A binder for this site had to cover exposed aromatic rings while also pairing with the charged side chains around them, mostly lysines and arginines spread over strands and loops. The target was a DUF3127 domain-containing protein from Caudoviricetes.

Target sequence: MELNVKIHSIGQTQNVSDKFSKREFVVETQEEYKQYLLLQVTKDKCGLLDSYKVGQEVKVSLNLRGRLWTNPEGVEKCFNTLECWKISNDSETSNLSSEPTSTQQATAPSGDDSGLPF

Starting binder, a helical miniprotein of 64 residues: SLKERARRVIRKVEEKLAEGPDERLMLMLQNLFYNLDFVEEGVEEKEEDLRDLVEDAEEYVANQ

The predicted pose of the binder on its target:
């Protein structure tokens, strides 16, 4: 899932455990349904956020996951995780140059209206 | 298997949480579920992450 967002805040790297770290950051969606989303990056991707700053417009690629868990007291909880696995600087690219010129190519130019190929 | 090992440590974390609140255990639990779900779906990239989390959670629970 990809979104164009504005960075609202960037947290510090947090050690979940000795071998696993994460870094949270909050983004604002840019459509008329403005929402604030808590995103995270993990492990060696935590340093990528050092290249970005609050207020910057970016494109983020997300893994959106959720799971139900009933705690020992019988209360159901829902764990949501928004993992950001790719960030790109969208302020330059969203205007024009970001698009994939990777042409999906037309099929061969033996186009549709060529009724005279023979 | 790594998936079975993860399920066992998750149960131990749940048992510890029944004894009282622990923010570190809650954080580990959430990350264990997240990465285990990917590994169950065959996402190879998450296997190393899950293993690291499992090992750390096993050590944490053993030292409680």
């Amino acid at each position: 899932m990809e979104l164009n967002v504005k960075i609202h805040s960037i947290g510090q790297t947090q050690n979940v455990s000795d071998k696993f770290s994460k870094r949270e950051f909050v983004v604002e969606t840019q459509e008329e349904y403005k929402q604030y989303l808590l995103l995270q990056v993990t492990k060696d991707k935590c340093g990528l956020l050092d290249s970005y700053k609050v207020g910057q417009e970016v494109k983020v690629s997300l893994n959106l996951r959720g799971r139900l868990w009933t705690n020992p007291e019988g209360v159901e909880k829902c764990f949501n995780t928004l993992e950001c696995w790719k960030i790109s600087n969208d302020s330059e690219t969203s205007n024009l140059s970001s698009e994939p010129t990777s042409t999906q190519q037309a099929t061969a130019p033996s186009g549709d209206d060529s009724g005279l190929p023979f | 298997s790594l998936k079975e090992r993860a399920r066992r440590v998750i149960r131990k974390v749940e048992e510890k949480l029944a004894e009282g609140p622990d923010e570190r255990l809650m954080l580990m639990l959430q990350n264990l579920f997240y990465n285990l779900d990917f590994v169950e779906e065959g996402v190879e990239e998450k296997e190393e992450d899950l293993r690291d989390l499992v090992e750390d959670a096993e050590e944490y629970v053993a030292n409680q």

Every structure and outcome here reflected a computational prediction of the interface, and none was measured at the bench.

The binder's first helix met target Trp69 and Pro72. Its second helix crossed target Trp69, Phe79, Arg65 and Arg67, and its third lay against target Lys19, Phe20 and Lys43. Each design was made from and compared with the parent sequence, meaning the best one so far.

The first design put tyrosine in place of binder Lys46, which had formed a salt bridge from the third helix to target Glu83. The change seemed to hurt predicted binding. No reliable bound structure emerged, but the missing positive charge was a plausible cause.

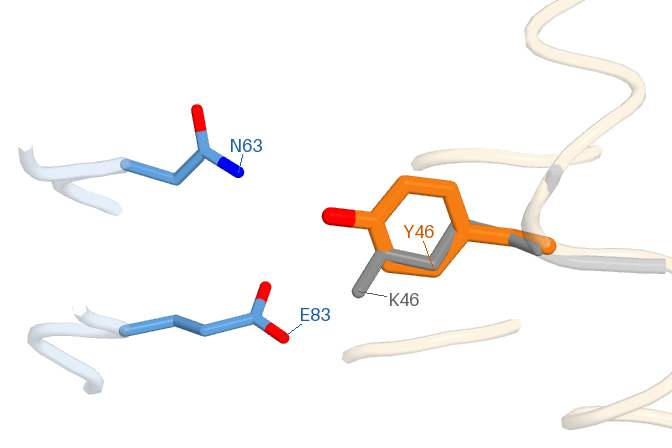
Tyrosine (orange) in place of binder Lys46 (gray), overlaid on the parent's pose, with target Asn63 and Glu83 (blue). In every panel, a dashed line is a polar contact in that particular model; a bond that most other predictions lack is treated as absent in the text.

Next came tyrosines in place of binder Asp37 and Asp52. Asp37 had paired with target Arg67, while Asp52 had paired with target Lys43 and rested against Lys19. For predicted binding, this was a step backward from the parent sequence. The binder's placement was uncertain, and the loss of either salt bridge could have been responsible.

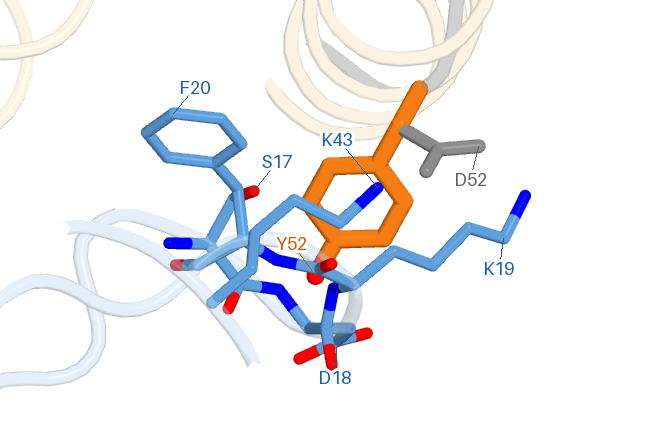
Tyrosine in place of binder Asp52, overlaid on the parent's pose near target Lys19, Phe20 and Lys43.

Aspartates were then tried in place of binder Met28 and Phe33, both on the second helix. Met28 had grazed target Val16 and Ser17, whereas Phe33 had lain against target Arg67, Trp69 and Phe79. The variant was predicted to perform worse than the parent sequence. It had no dependable pose; placing charges against largely nonpolar surfaces was probably costly.

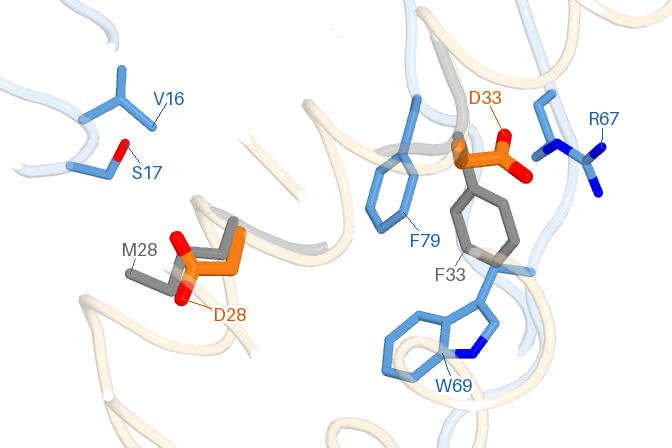
Aspartates in place of binder Met28 and Phe33, overlaid on the parent's pose with target Val16, Ser17, Arg67, Trp69 and Phe79.

Glutamate in place of binder Asp52 lengthened the acid beside target Lys19 and Lys43 by one methylene. The change disfavored modelled binding and left the complex poorly defined. Since the charge was preserved, the position appeared sensitive to reach or geometry.

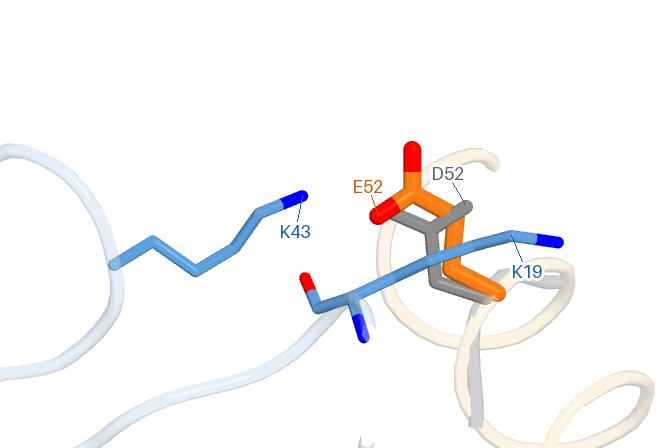
Glutamate in place of binder Asp52, overlaid on the parent's pose with target Lys19 and Lys43.

Another design combined glutamate in place of binder Asp52 with tyrosine in place of Glu14, a first-helix residue that had touched and hydrogen-bonded to target Trp69. This binder was expected to grip less firmly than the parent sequence. Its contacts could not be assigned with confidence, and because Glu52 had been unfavorable alone, the tyrosine's effect remained unknown.

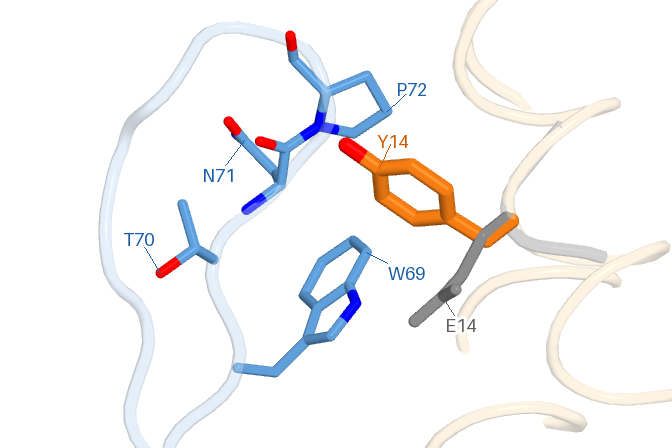
Tyrosine in place of binder Glu14, overlaid on the parent's pose near target Trp69 and Pro72.

Isoleucine in place of binder Glu14, the partner of target Trp69, came with aspartate in place of binder Glu41, which had paired with target Arg65. Together they seemed to weaken predicted binding. The pose was unresolved, though isoleucine could not have kept the side-chain hydrogen bond, and the shorter acid may have fallen short of the arginine.

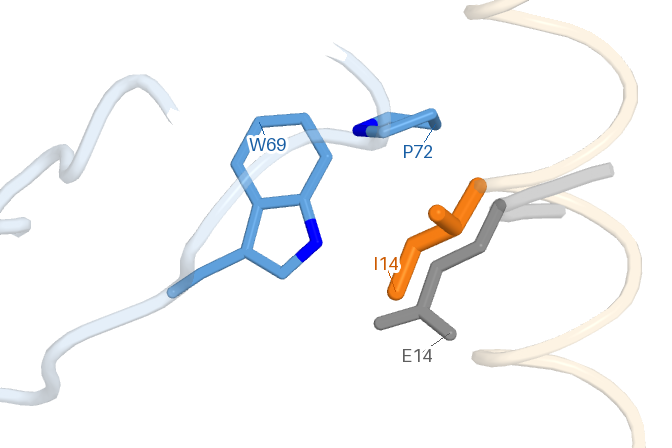
Isoleucine in place of binder Glu14, with target Trp69 and Pro72.

On the second helix, isoleucine went in place of binder Leu29 and tryptophan in place of Glu41. The leucine had covered target Trp69 and Phe79, and the glutamate had bridged to target Arg65. Computed binding fell behind that of the parent sequence. With no trustworthy structure, both the lost ion pair and a poorer fit of the branched isoleucine remained possible explanations.

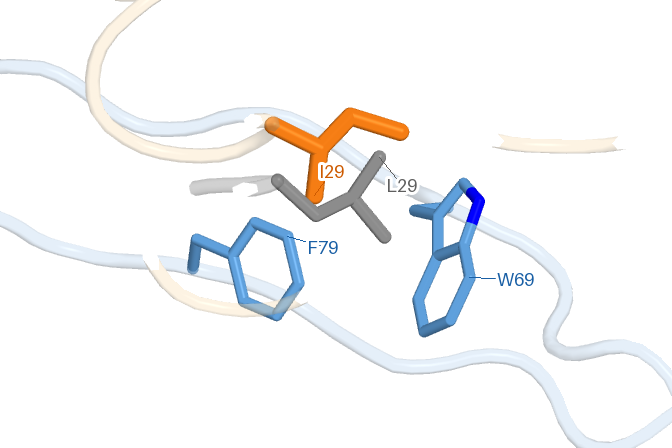
Isoleucine in place of binder Leu29, with target Trp69 and Phe79.

The following design had serine in place of binder Gln30, which had contacted target Phe79, and tyrosine in place of binder Leu53, which had contacted target Phe20. It performed worse than the parent sequence in the prediction, and no clear binding mode appeared. Serine may have covered too little of one ring, or tyrosine may have crowded the other.

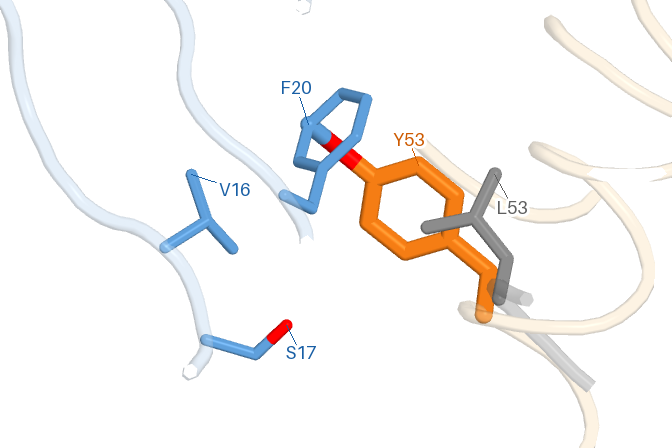
Tyrosine in place of binder Leu53, with target Val16, Ser17 and Phe20.

Valine in place of binder Phe33 altered only the residue spanning target Arg67, Trp69 and Phe79. This disfavored predicted binding, and the docking was uncertain. Hydrophobicity alone was apparently insufficient: valine, like aspartate earlier, lacked a broad ring to lay against an arginine and its aromatic neighbors.

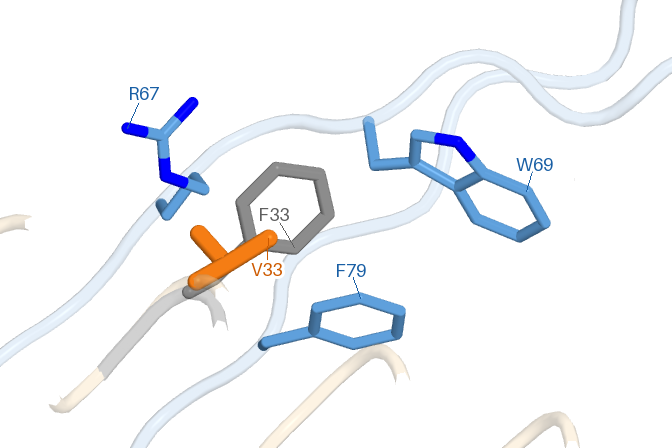
Valine in place of binder Phe33, overlaid on the parent's pose with target Arg67, Trp69 and Phe79.

Lysine was then put in place of binder Glu48, a third-helix residue that had only brushed target Lys43. The resulting binder was predicted to grip more firmly and became the parent sequence. The new lysine sat near the like charge of target Lys43, so its own contacts did not explain the gain. Elsewhere, binder Asn31 now met target Phe20, possibly reflecting a small shift in seating.

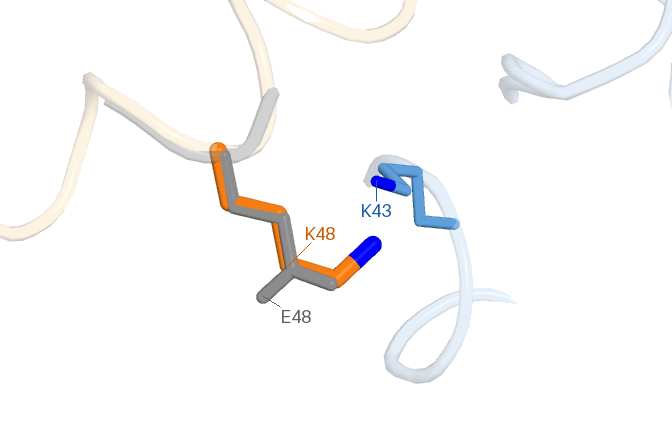
Lysine in place of binder Glu48, with target Lys43.

Alanines went in place of binder Leu29 and Tyr34. In this parent, Leu29 had touched target Trp69, while Tyr34 had lain across target Arg65, Thr81 and Glu83 and hydrogen-bonded to that glutamate. The changes seemed to hurt predicted binding severely, and no convincing complex formed. Trimming both side chains probably removed much of the central packing, though their shares could not be separated.

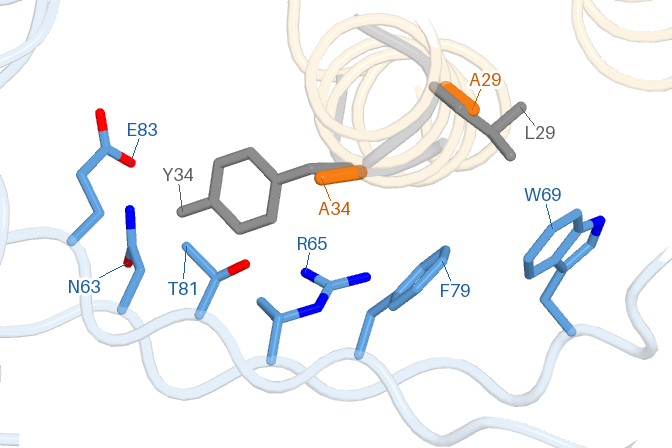
Alanines in place of binder Leu29 and Tyr34, overlaid on the parent's pose near target Arg65, Trp69, Thr81 and Glu83.

Proline in place of binder Gln30, beside target Phe79, was combined with methionine in place of binder Phe38, which had rested on target Asn63 and Arg65. In predicted binding this was a large improvement, and both changes were carried forward. Each new residue kept its predecessor's partners, and binder Arg24 gained a hydrogen bond to the backbone of target Asn15. Proline usually strains a helix, but here it may have adjusted the helix usefully or set its ring well against Phe79; flexible methionine may also have fitted better. Neither change was tested alone.

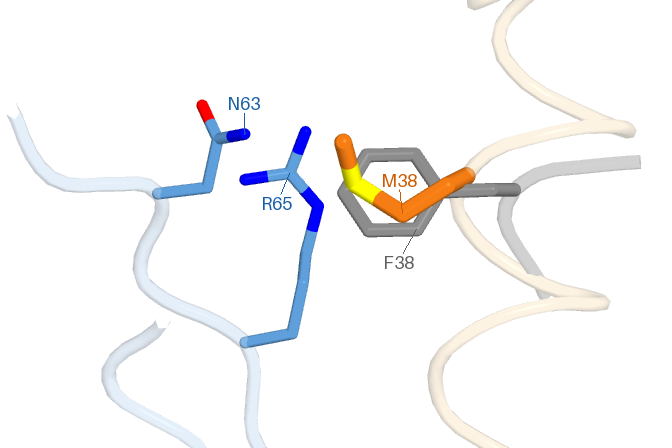
Methionine in place of binder Phe38, with target Asn63 and Arg65.

The next design put isoleucine in place of binder Leu17, a neighbor of target Trp69, and tryptophan in place of binder Asp56. Despite the nearby charge of target Asp18, Asp56 had hydrogen-bonded to target Ser17 and the backbone of Asp18 and Lys19, and had formed a salt bridge with Lys19. The variant was predicted to perform far worse than the parent sequence.

Binder Ile17 touched target Trp69 and Pro72, while Trp56 merely leaned on target Val16 and Ser17. The second helix changed partners too: Arg24 lost its bond to target Asn15, Leu27 moved from target Val16 to Lys22, and Met28 left target Ser17 for Phe20 and Lys22. Loss of the aspartate's polar network seemed the likelier cause, although the isoleucine could not be cleared.

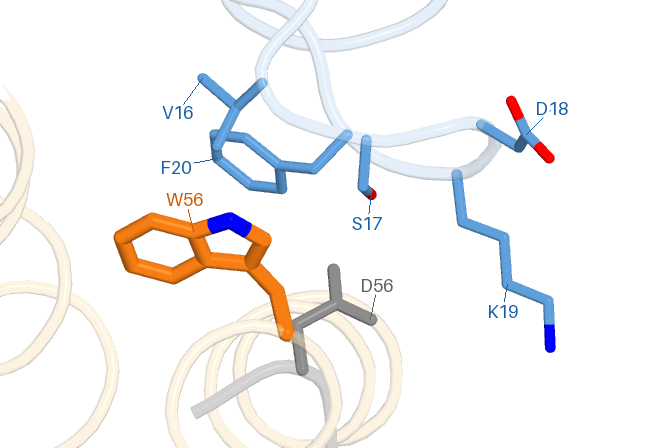
Tryptophan in place of binder Asp56, with target Val16 through Phe20.

Lysine was tried in place of binder Leu53, which had sat against target Phe20. The change strongly disfavored modelled binding and left no credible pose. The ring probably needed a compact nonpolar partner, a reading also consistent with the earlier design containing tyrosine here.

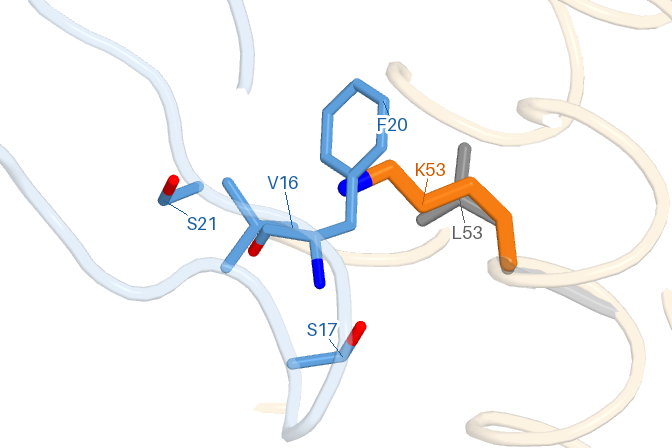
Lysine in place of binder Leu53, overlaid on the parent's pose near target Val16, Ser17 and Phe20.

Tyrosine in place of binder Asn31, which had touched target Val16 and Phe20, came with lysine in place of binder Val43, a loop residue without a consistent partner. This binder was expected to grip more firmly than the parent sequence, and both changes were kept. Tyr31 retained the old contacts and also reached target Lys22 and Gln40, hydrogen-bonding to both, while the new lysine only skimmed target Arg65. A ring tipped with a hydroxyl plausibly suited this mixed patch, but its contribution was not isolated.

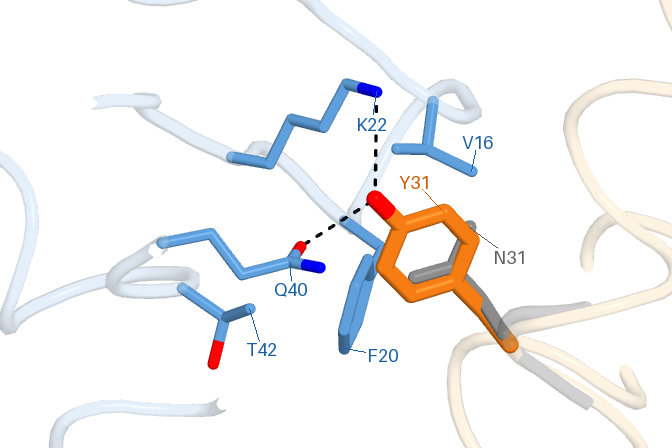
Tyrosine in place of binder Asn31, with target Val16, Phe20, Lys22 and Gln40.

Alanine then went in place of binder Val9, which had made no lasting target contact, and asparagine in place of binder Asp49, which had lain against target Phe20 and paired with target Lys43. The changes seemed not to matter for predicted binding and were not adopted. Ala9 likewise found no steady partner, and Asn49 kept both neighbors without the salt bridge.

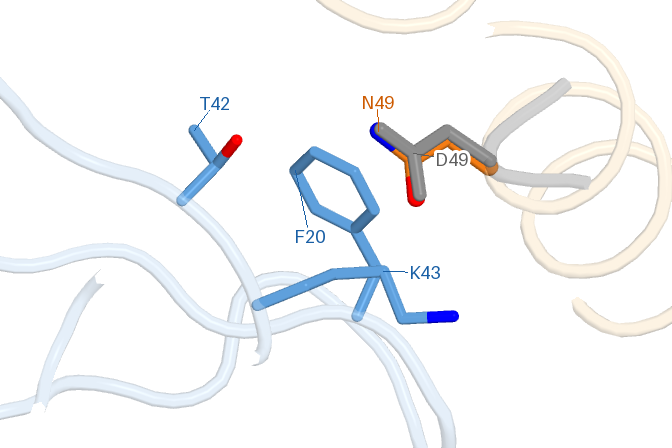
Asparagine in place of binder Asp49 in the two-change design, with target Phe20, Thr42 and Lys43.

Asparagine in place of binder Asp49 was also tried alone, at the same contact with target Phe20 and Lys43. It was neither a gain nor a loss in predicted binding, and the parent sequence stood. The packing again survived, and the salt bridge appeared dispensable, perhaps because binder Asp52 also paired with that lysine.

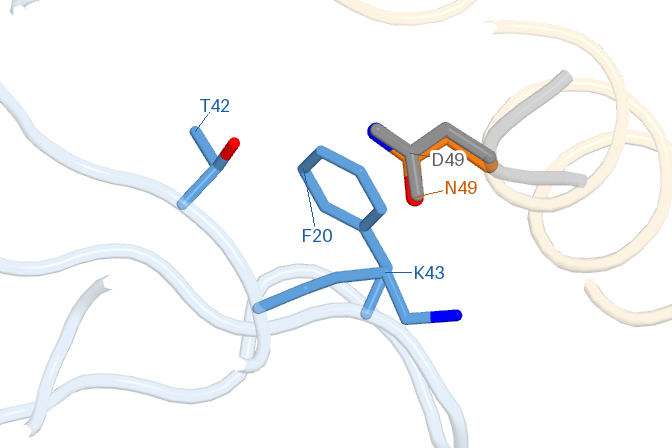
Asparagine alone in place of binder Asp49, with target Phe20, Thr42 and Lys43.

The best design overall carried proline in place of Gln30, tyrosine in place of Asn31, methionine in place of Phe38, and lysines in place of Val43 and Glu48. It was predicted to bind far better than the starting binder, with a confidently modelled interface.

Final sequence: SLKERARRVIRKVEEKLAEGPDERLMLMLPYLFYNLDMVEEGKEEKEKDLRDLVEDAEEYVANQ

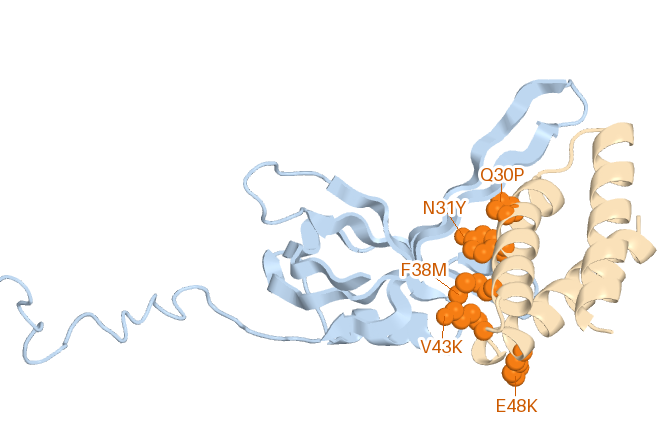
The whole final complex, with the target pale blue, the binder pale orange and side chains that differ from the start as orange spheres.

The predictions favored a binder that covered the target's aromatic rings and answered the charges around them. At the center, they favored an aromatic ring at binder position 33 against target Arg67, Trp69 and Phe79, and a compact nonpolar residue at 53 against target Phe20. Evidence from paired changes supported keeping binder Leu29 and Tyr34, using Pro30 with Met38, and placing a hydrogen-bonding aromatic at 31, which was tested only alongside lysine at 43.

Around that core, they favored a positive charge at binder position 46 facing target Glu83 and a short acid at 52 facing target Lys43. Lysine at 48 was preferred for no clear reason, while 49 tolerated a neutral amide. Less directly, they supported binder Asp56 against target Ser17 through Lys19, and acids at binder positions 37 and 41 opposite the target's arginines. They argued against shrinking or charging the central hydrophobic residues, putting bulky rings in place of salt-bridging side chains, and assuming that glutamate could stand in for aspartate.